Shaping a nanobody against a Parabacteroides DNA primase

The target is DNA primase from Parabacteroides, the enzyme that makes RNA primers for DNA replication. Its sequence, which may cover just one domain, is: MTKIEIEQLKASYPIENVIGETVKLERKGTNYVGLCPFHEDHHPSLVVNPQKQTFKCFACGEHGDVIEFIEKTEHCNFMEAVGKLKIENRELKINKKNANPVDRDNDAKQFSIFN

The binder is a nanobody with this starting sequence: DVQLVESGGGLVHPGGSLRLSCAASGRTFSSYDMGWFRQAPGKDREFVAAIDGSGGLTYYADSVQGRFTISRDNDKNSVYLQMNSLKPEDTAVYYCAAGLSRSRGFIEENIDYWGRGTQVTVSS

Structure prediction before any mutation:
Amino acid sequence: MTKIEIEQLKASYPIENVIGETVKLERKGTNYVGLCPFHEDHHPSLVVNPQKQTFKCFACGEHGDVIEFIEKTEHCNFMEAVGKLKIENRELKINKKNANPVDRDNDAKQFSIFN
Amino acid sequence: DVQLVESGGGLVHPGGSLRLSCAASGRTFSSYDMGWFRQAPGKDREFVAAIDGSGGLTYYADSVQGRFTISRDNDKNSVYLQMNSLKPEDTAVYYCAAGLSRSRGFIEENIDYWGRGTQVTVSS
């Protein structure tokens, strides 16, 4: 895949929506926080930045983008992670008419829906 | 070799504010996650706040969430802790800490460099 195709794919699947499918995220200031899936976490230590589209666990140090999150949680390579991202989040894709950032106030549930 | 020097501690009344600063010497400041730990008399040292090398990811202990804000200025090799709505329970020596921004947690055993600490006392 080209660099442009990768960036378009990541824009179609906001990291907070993808991570939110498996981790209960709570808004804390400008970031989201939840229990880390990479280690036994009794206290929320996973931080997700919706502006930068990155995550980091401050307890165990795992970090990356949405594709890396899938690679790490599903124990798969890059192309497998791309495939899983498209298949597992297909119902969350948005068309152009419904495209809104997840951070839209008050709209509550606007999803990124693509393809 | 990195040296960390804290400043900004002092005596403040409950409900007051203080701003701690930590100046780092040495190269590659942006390669470090930075943060603050604190130790009250008779207690173990505990995590307060952390910020990643880029400044985009911040993390706080529950006891300070919403009251404290960590920030960094990579041009000045400095990290700051703005402490608002201070409580007597916030009384402690506050330590600046630096750990390499690799795939390591920001936990006490992974900290590469510590400051000498600055006293914060919240008392009426």
């Amino acid at each position: 895949m080209t660099k442009i195709e990768i960036e378009q794919l990541k824009a179609s699947y906001p990291i907070e929506n993808v991570i939110g499918e498996t981790v209960k995220l709570e808004r804390k200031g400008t970031n989201y926080v939840g229990l880390c899936p990479f280690h036994e976490d009794h206290h929320p230590s996973l931080v997700v930045n919706p502006q930068k589209q990155t995550f980091k666990c401050f307890a165990c140090g795992e970090h990356g983008d949405v594709i890396e999150f899938i690679e790490k949680t599903e124990h798969c390579n890059f192309m497998e992670a791309v495939g899983k991202l498209k298949i597992e989040n297909r119902e969350l894709k948005i068309n152009k008419k419904n495209a809104n950032p997840v951070d839209r106030d008050n709209d509550a549930k606007q999803f990124s829906i693509f393809n | 070799d990195v040296q960390l020097v804290e400043s900004g501690g002092g005596l403040v009344h409950p409900g007051g504010s203080l701003r701690l600063s930590c100046a780092a010497s040495g190269r590659t400041f942006s390669s470090y996650d930075m943060g603050w730990f604190r130790q009250a008399p008779g207690k173990d040292r505990e995590f307060v706040a952390a910020i990643d090398g880029s400044g985009g990811l911040t993390y706080y202990a529950d006891s300070v969430q919403g009251r404290f804000t960590i920030s960094r200025d990579n041009d000045k090799n400095s990290v700051y802790l703005q402490m608002n709505s201070l409580k007597p329970e916030d009384t402690a020596v506050y330590y600046c800490a630096a750990g390499l921004s690799r795939s390591r947690g920001f936990i006490e055993e992974n900290i590469d460099y510590w400051g000498r600490g600055t006293q914060v006392t919240v008392s009426s």

The site is a patch of strands and loops, where the target's nonpolar V47 and F58 lie among polar residues such as H43, N49 and K56. The nanobody meets it mainly through CDR2, its second binding loop, with help from CDR1, CDR3 and the framework. Numbering runs sequentially along each chain and follows no antibody scheme.

All structures and binding effects described here are computed, not measured. Each variant is built on and compared with the template, meaning the best design so far.

What happens with G56->R in CDR2 and R104->Q in CDR3? The glycine makes a backbone hydrogen bond to target N49, while the arginine grazes target K56, C60 and G61. The pair is predicted to destabilize the complex greatly and is dropped. No reliable binding arrangement emerges. A new positive charge near the target's lysines may be unwelcome, but either replacement could be responsible.

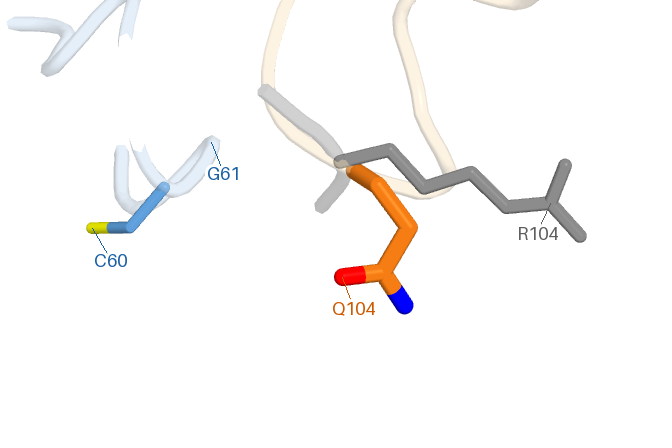
R104->Q is overlaid on the template near target C60 and G61, with the old side chain gray, the new one orange and target residues blue. The close-ups each come from a single predicted structure, whose polar contacts are dashed; some don't hold up in repeat predictions, and the text doesn't count them.

How does CDR2 respond to the charges of L57->K and Y59->E? Binder L57 rests against target V47, N49, F55, K56 and F58. Binder Y59 hydrogen-bonds to target H43 and the P44 backbone, and lies against P44, S45, V47 and F58. The modelled interaction gets far weaker, and the template stands. The variant has no dependable pose, plausibly because burying charges against V47 and F58 costs them their contact with water.

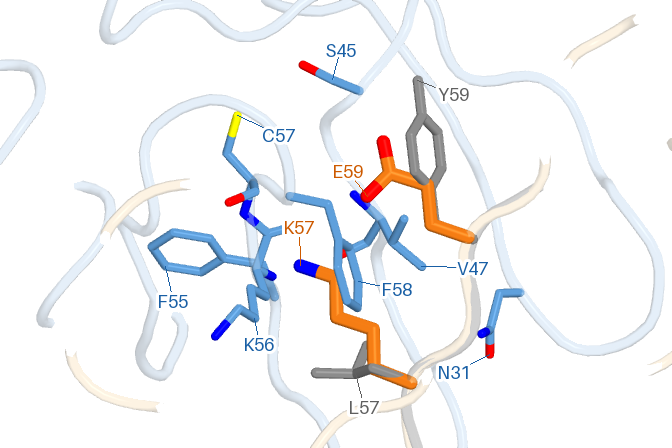
L57->K and Y59->E are overlaid on the template beside target S45, V47, K56 and F58.

What about G56->Q with S103->V? The binder's glycine has its backbone bond to target N49, and the CDR3 serine only brushes target C60, G61 and H63. This variant is predicted to weaken binding sharply and is set aside. Its placement is uncertain, so contacts offer no explanation, though this time no charge has changed.

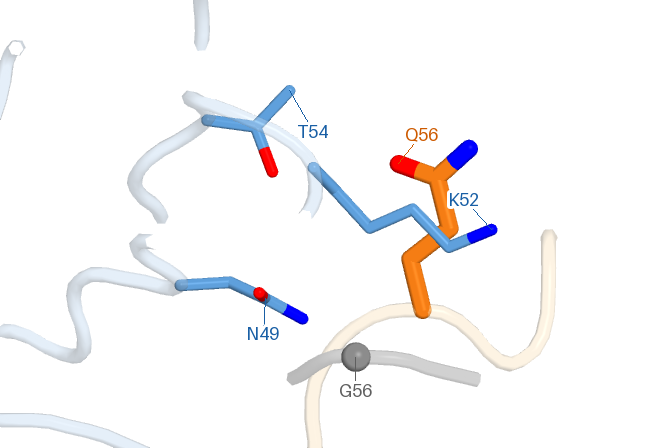
G56->Q is shown with target N49, K52 and T54.

What does a larger ring, F106->W, do in CDR3? Binder F106 shares a backbone-to-backbone hydrogen bond with target F58. The replacement is predicted to destabilize the complex severely, so phenylalanine stays. No convincing bound structure remains. Tryptophan has the same backbone groups, but its bulk may keep the loop from lining them up with the target.

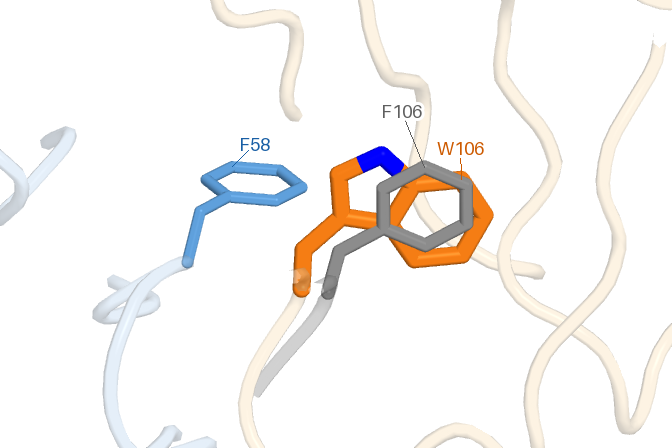
F106->W is shown beside target F58.

What follows from combining D33->S in CDR1 with G105->R in CDR3? The aspartate forms a salt bridge with target K56, and the glycine skims the target loop from F58 to G61. Predicted binding weakens greatly, and neither replacement is kept. The nanobody cannot be placed with confidence. Serine lacks the charge for the bridge, and arginine may crowd the loop.

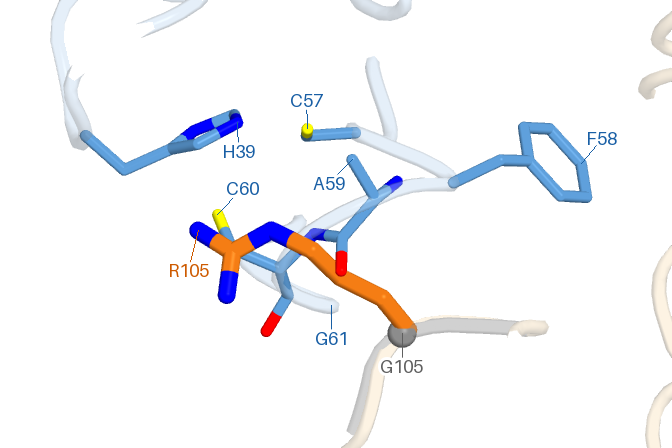
G105->R is overlaid on the template near target F58, A59, C60 and G61.

And if D33->S comes with L57->I instead? Binder D33 pairs with target K56, while binder L57 covers the strand surface around target V47 and F55. Again the modelled interaction gets much weaker, leaving the template unchanged. There is no trustworthy pose to inspect. Removing the salt bridge is a shared suspect, although the leucine's change of shape could matter too.

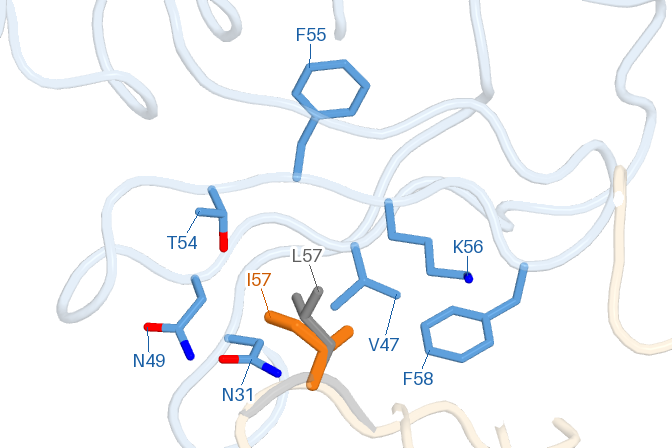
L57->I is overlaid on the template among target V47, N49, F55, K56 and F58.

How do G56->Y and G99->Q fare together? Binder G56 offers only its backbone bond to target N49, and G99 in CDR3 has no lasting contact with the target. The pair is predicted to strengthen binding, and this variant becomes the template. Binder Y56 makes backbone hydrogen bonds to target N31 and N49 and lays its ring against Q51 and K52. Binder Q99 still makes no steady contact. The ring's coverage of new surface is the likelier cause, though neither replacement is tested alone.

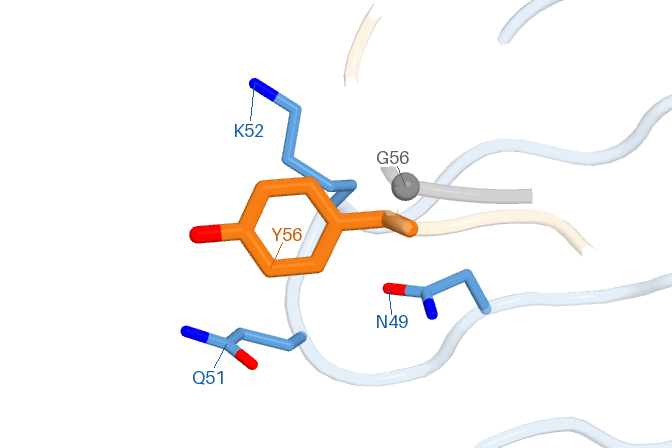
G56->Y is shown with target N49, Q51 and K52.

What do the rings of L57->F and S103->Y bring? In this template the leucine sits against target V47, N49 and F58, and the serine lightly touches target C60, G61 and H63. The variant is predicted to destabilize the complex greatly and is discarded. It yields no reliable pose. One or both rings may be too large for the space available.

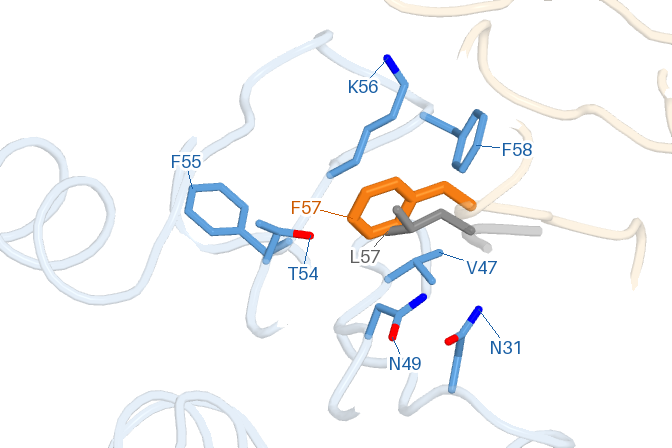
L57->F is shown among target V47, N49, F55, K56 and F58.

What comes of Y59->F together with G105->E? The tyrosine bonds to target H43 and the P44 backbone, and the glycine now makes a backbone-to-backbone hydrogen bond with target C60. The modelled interaction becomes far weaker, so the template holds. With the bound geometry unresolved, chemistry suggests two possible causes: phenylalanine lacks the hydrogen-bonding hydroxyl, and glutamate may not fit where glycine approaches so closely.

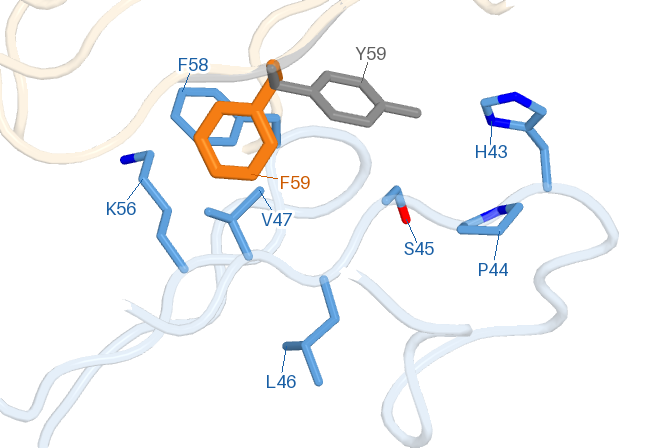
Y59->F is overlaid on the template near target H43, P44, S45, V47 and F58.

What does D33->Q do on its own? The binder's aspartate is still the salt-bridge partner of target K56. This replacement is predicted to weaken binding drastically, and aspartate is retained. No credible pose is found. Glutamine is polar but neutral and longer, which suggests that this lysine favors a short, negatively charged partner.

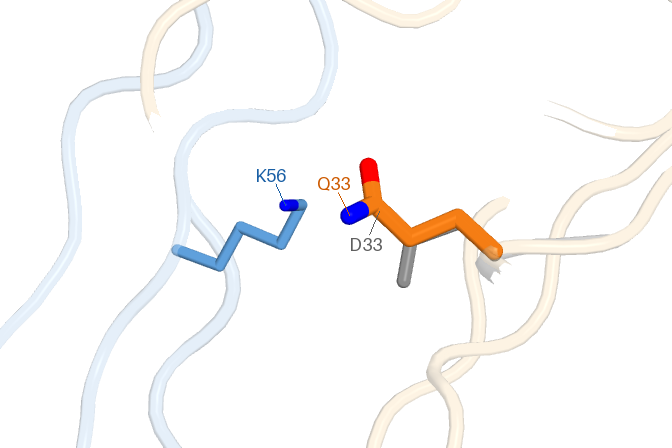
D33->Q is overlaid on the template beside target K56.

What is the effect of S54->D in CDR2? The serine has no persistent contact with the target. The replacement is predicted to stabilize the complex greatly and joins the template. Binder D54 lies against target K52 and forms a salt bridge with it. Elsewhere, binder T58 gains a hydrogen bond to target N31, while binder G105 loses its backbone bond to target C60. The new charge pair probably drives the gain, showing why an idle position near a charged target residue deserves attention.

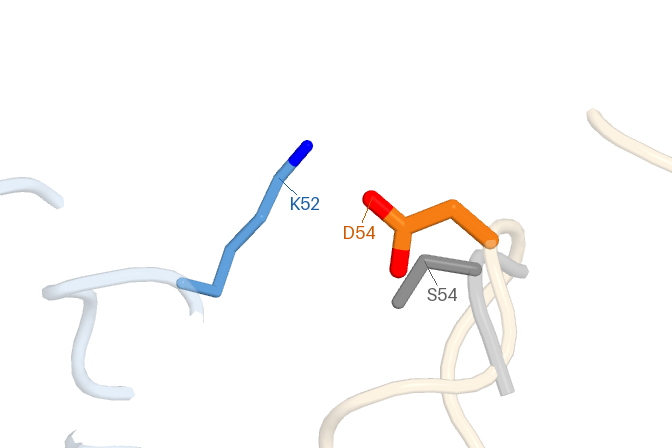
S54->D is shown beside target K52.

How does L57->F behave when paired with R102->D? The leucine contacts target V47, N49 and F58, and the CDR3 arginine just reaches target K56. The modelled interaction gets much weaker, and both are left behind. Binder F57 spreads across target V47, V48, N49, T54, F55, K56 and F58, but binder D102 holds no steady contact and binder T58 loses its bond to target N31. The ring may displace CDR2, so touching more surface need not mean fitting better.

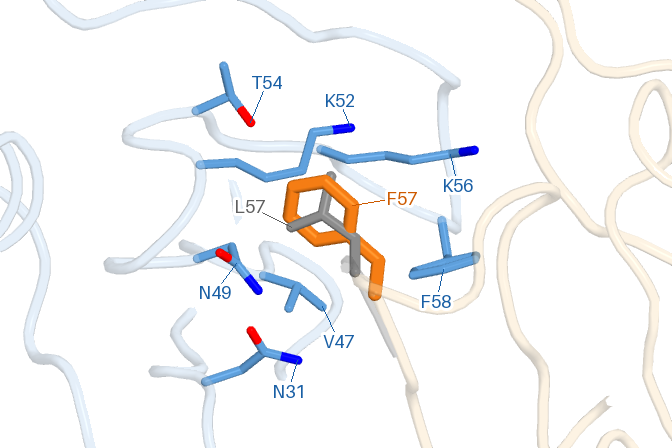
L57->F is shown with target N31, V47, N49, T54, K56 and F58.

Where do Y56->H and G105->I lead? The tyrosine leans on target Q51 and K52, with backbone bonds to N31 and N49, while the glycine lies lightly along target F58 to G61. Together they are predicted to weaken binding greatly, and the template is unchanged. The model settles on no clear arrangement. Histidine may cover too little surface, or isoleucine may obstruct the approach of CDR3.

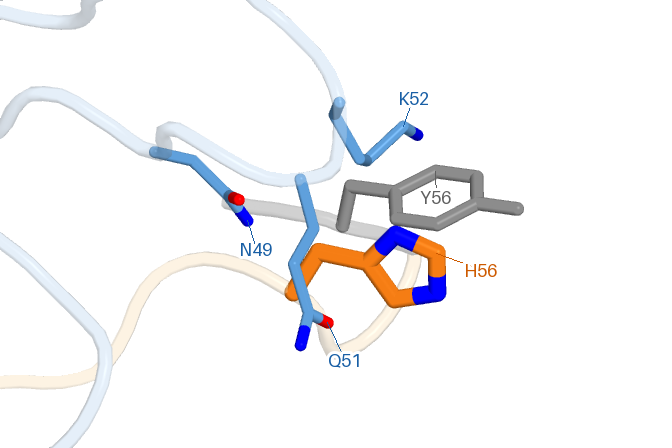
Y56->H is shown with target N49, Q51 and K52.

What happens when L57->I is made alone? The binder's leucine, seated on target V47, N49 and F58, differs from isoleucine only in its branching. The replacement is predicted to destabilize the complex greatly, so leucine stays. Isoleucine touches the same residues plus target K56. Binder D33 and D52 gain contact with target F58 and K56 respectively, and binder G105 regains its bond to target C60. However, binder T58 loses its bond to target N31, and binder Y59 no longer rests on target P44. Branching nearer the backbone seems to shift the interface into a poorer fit.

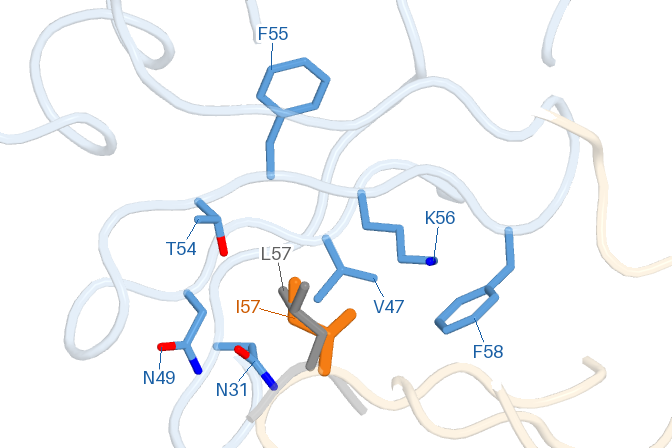
L57->I is shown with target N31, V47, N49, K56 and F58.

How much does the extra carbon of D52->E matter? In this template the CDR2 aspartate makes only glancing contact with target F58. Modelled binding weakens sharply, and the replacement is not kept. No dependable pose results, and the old contact does little to explain why. The shorter side chain may help CDR2 hold its shape.

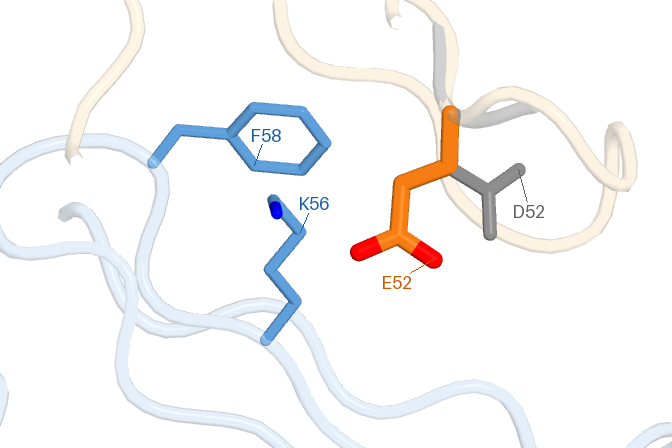
D52->E is overlaid on the template near target K56 and F58.

What does an acid at binder position 56, Y56->D, do? The tyrosine lies against target Q51 and the positively charged K52. The replacement is predicted to weaken binding severely and is dropped. The complex has no well-defined geometry. A nearby lysine apparently does not make aspartate a substitute for a broad ring, perhaps because binder D54 already supplies the complementary charge.

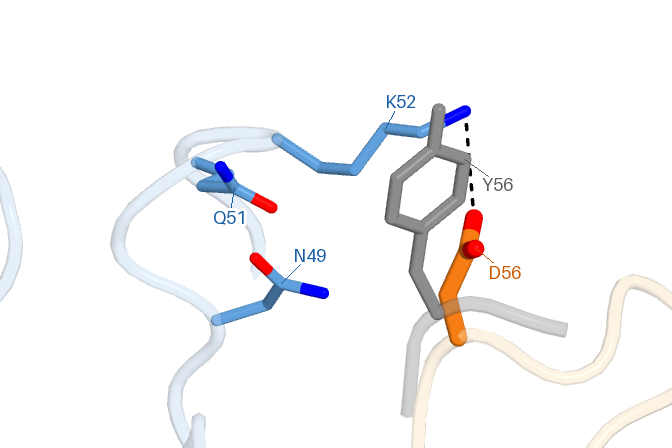
Y56->D is shown with target N49, Q51 and K52.

What about I51->L and Y56->W, both in CDR2? The isoleucine scarcely meets target F58, and the tyrosine covers target Q51 and K52. The modelled interaction gets stronger, making this variant the template. Binder W56 keeps the backbone bonds to target N31 and N49, and now presses against N49 as well as Q51 and K52. Binder L57 picks up contact with target K56, while binder L51 remains marginal. The broader ring probably suits this surface, although its contribution cannot be separated from that of I51->L.

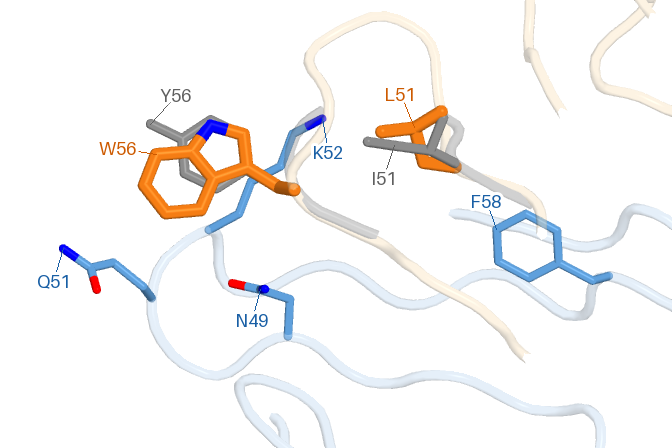
Y56->W and I51->L are shown with target N49, Q51, K52 and F58.

How does the interface take D33->E with A50->Q? The aspartate bridges to target K56, and the small CDR2 alanine sits against target F58. The pair is predicted to destabilize the complex greatly, so neither carries forward. No pose is secure enough to interpret. Glutamate keeps the charge but may misplace it, and glutamine may take up room that target F58 needs.

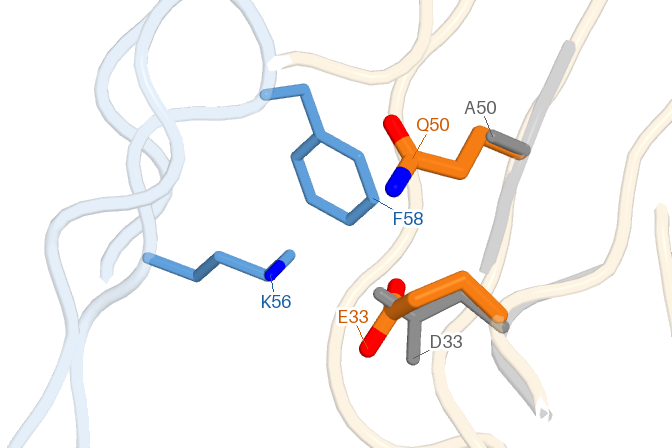
A50->Q and D33->E are overlaid on the template near target K56 and F58.

What results from D54->Y and T58->S in CDR2? The aspartate pairs with target K52, and the threonine hydrogen-bonds to target N31. The variant is predicted to weaken binding, and the template stays. Binder S58 makes a backbone bond to target N31, but binder Y54 finds no steady partner. A salt bridge that this template has between binder D52 and target K52 also disappears, as does contact between binder W56 and target Q51. Lost charge pairing is the likeliest cause, though the serine may contribute.

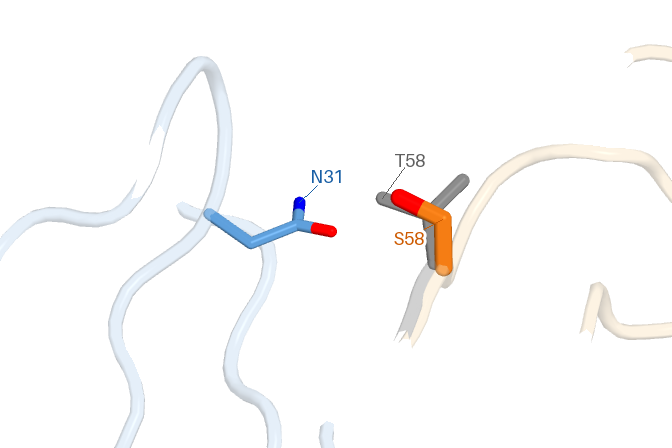
T58->S is shown beside target N31.

The best design overall carries I51->L, S54->D, G56->W and G99->Q. It is predicted to bind far more strongly than the starting nanobody, and its interface is modelled with confidence. Its sequence is: DVQLVESGGGLVHPGGSLRLSCAASGRTFSSYDMGWFRQAPGKDREFVAALDGDGWLTYYADSVQGRFTISRDNDKNSVYLQMNSLKPEDTAVYYCAAQLSRSRGFIEENIDYWGRGTQVTVSS

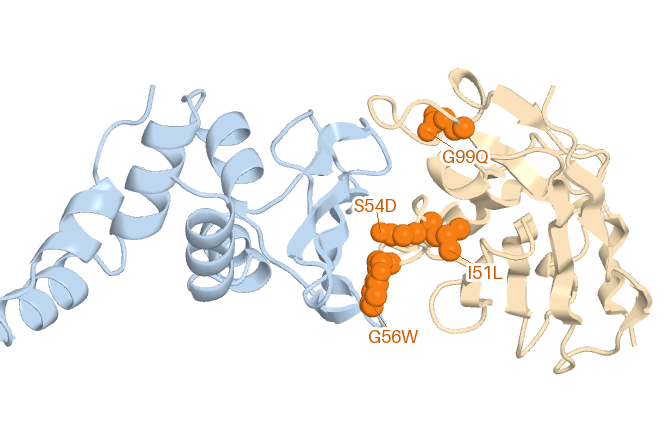
The whole final complex is shown with the target pale blue, the binder pale orange and the side chains that differ from the start as orange spheres.

Against this target, the predictions favor a close fit around V47 and F58, supplied by the binder's small A50, its leucine at 57 and its tyrosine at 59, which also bonds to target H43 and P44. They favor short acids facing the target's lysines, with binder D33 at K56 and binder D52 and D54 at K52. At binder position 56 they favor a large aromatic ring against target Q51 and K52. Binder T58 bonding to target N31, the binder F106 backbone bonding to target F58, and framework D62 and Q65 meeting target H43 and K28 complete the interface.

The predictions argue against neutralizing binder D33, putting an acid at binder position 56, or assuming that L57->I, D52->E and F106->W are harmless because they look conservative. On the less certain evidence of paired replacements, they also favor keeping glycine at binder position 105 and keeping charges out of binder positions 57 and 59.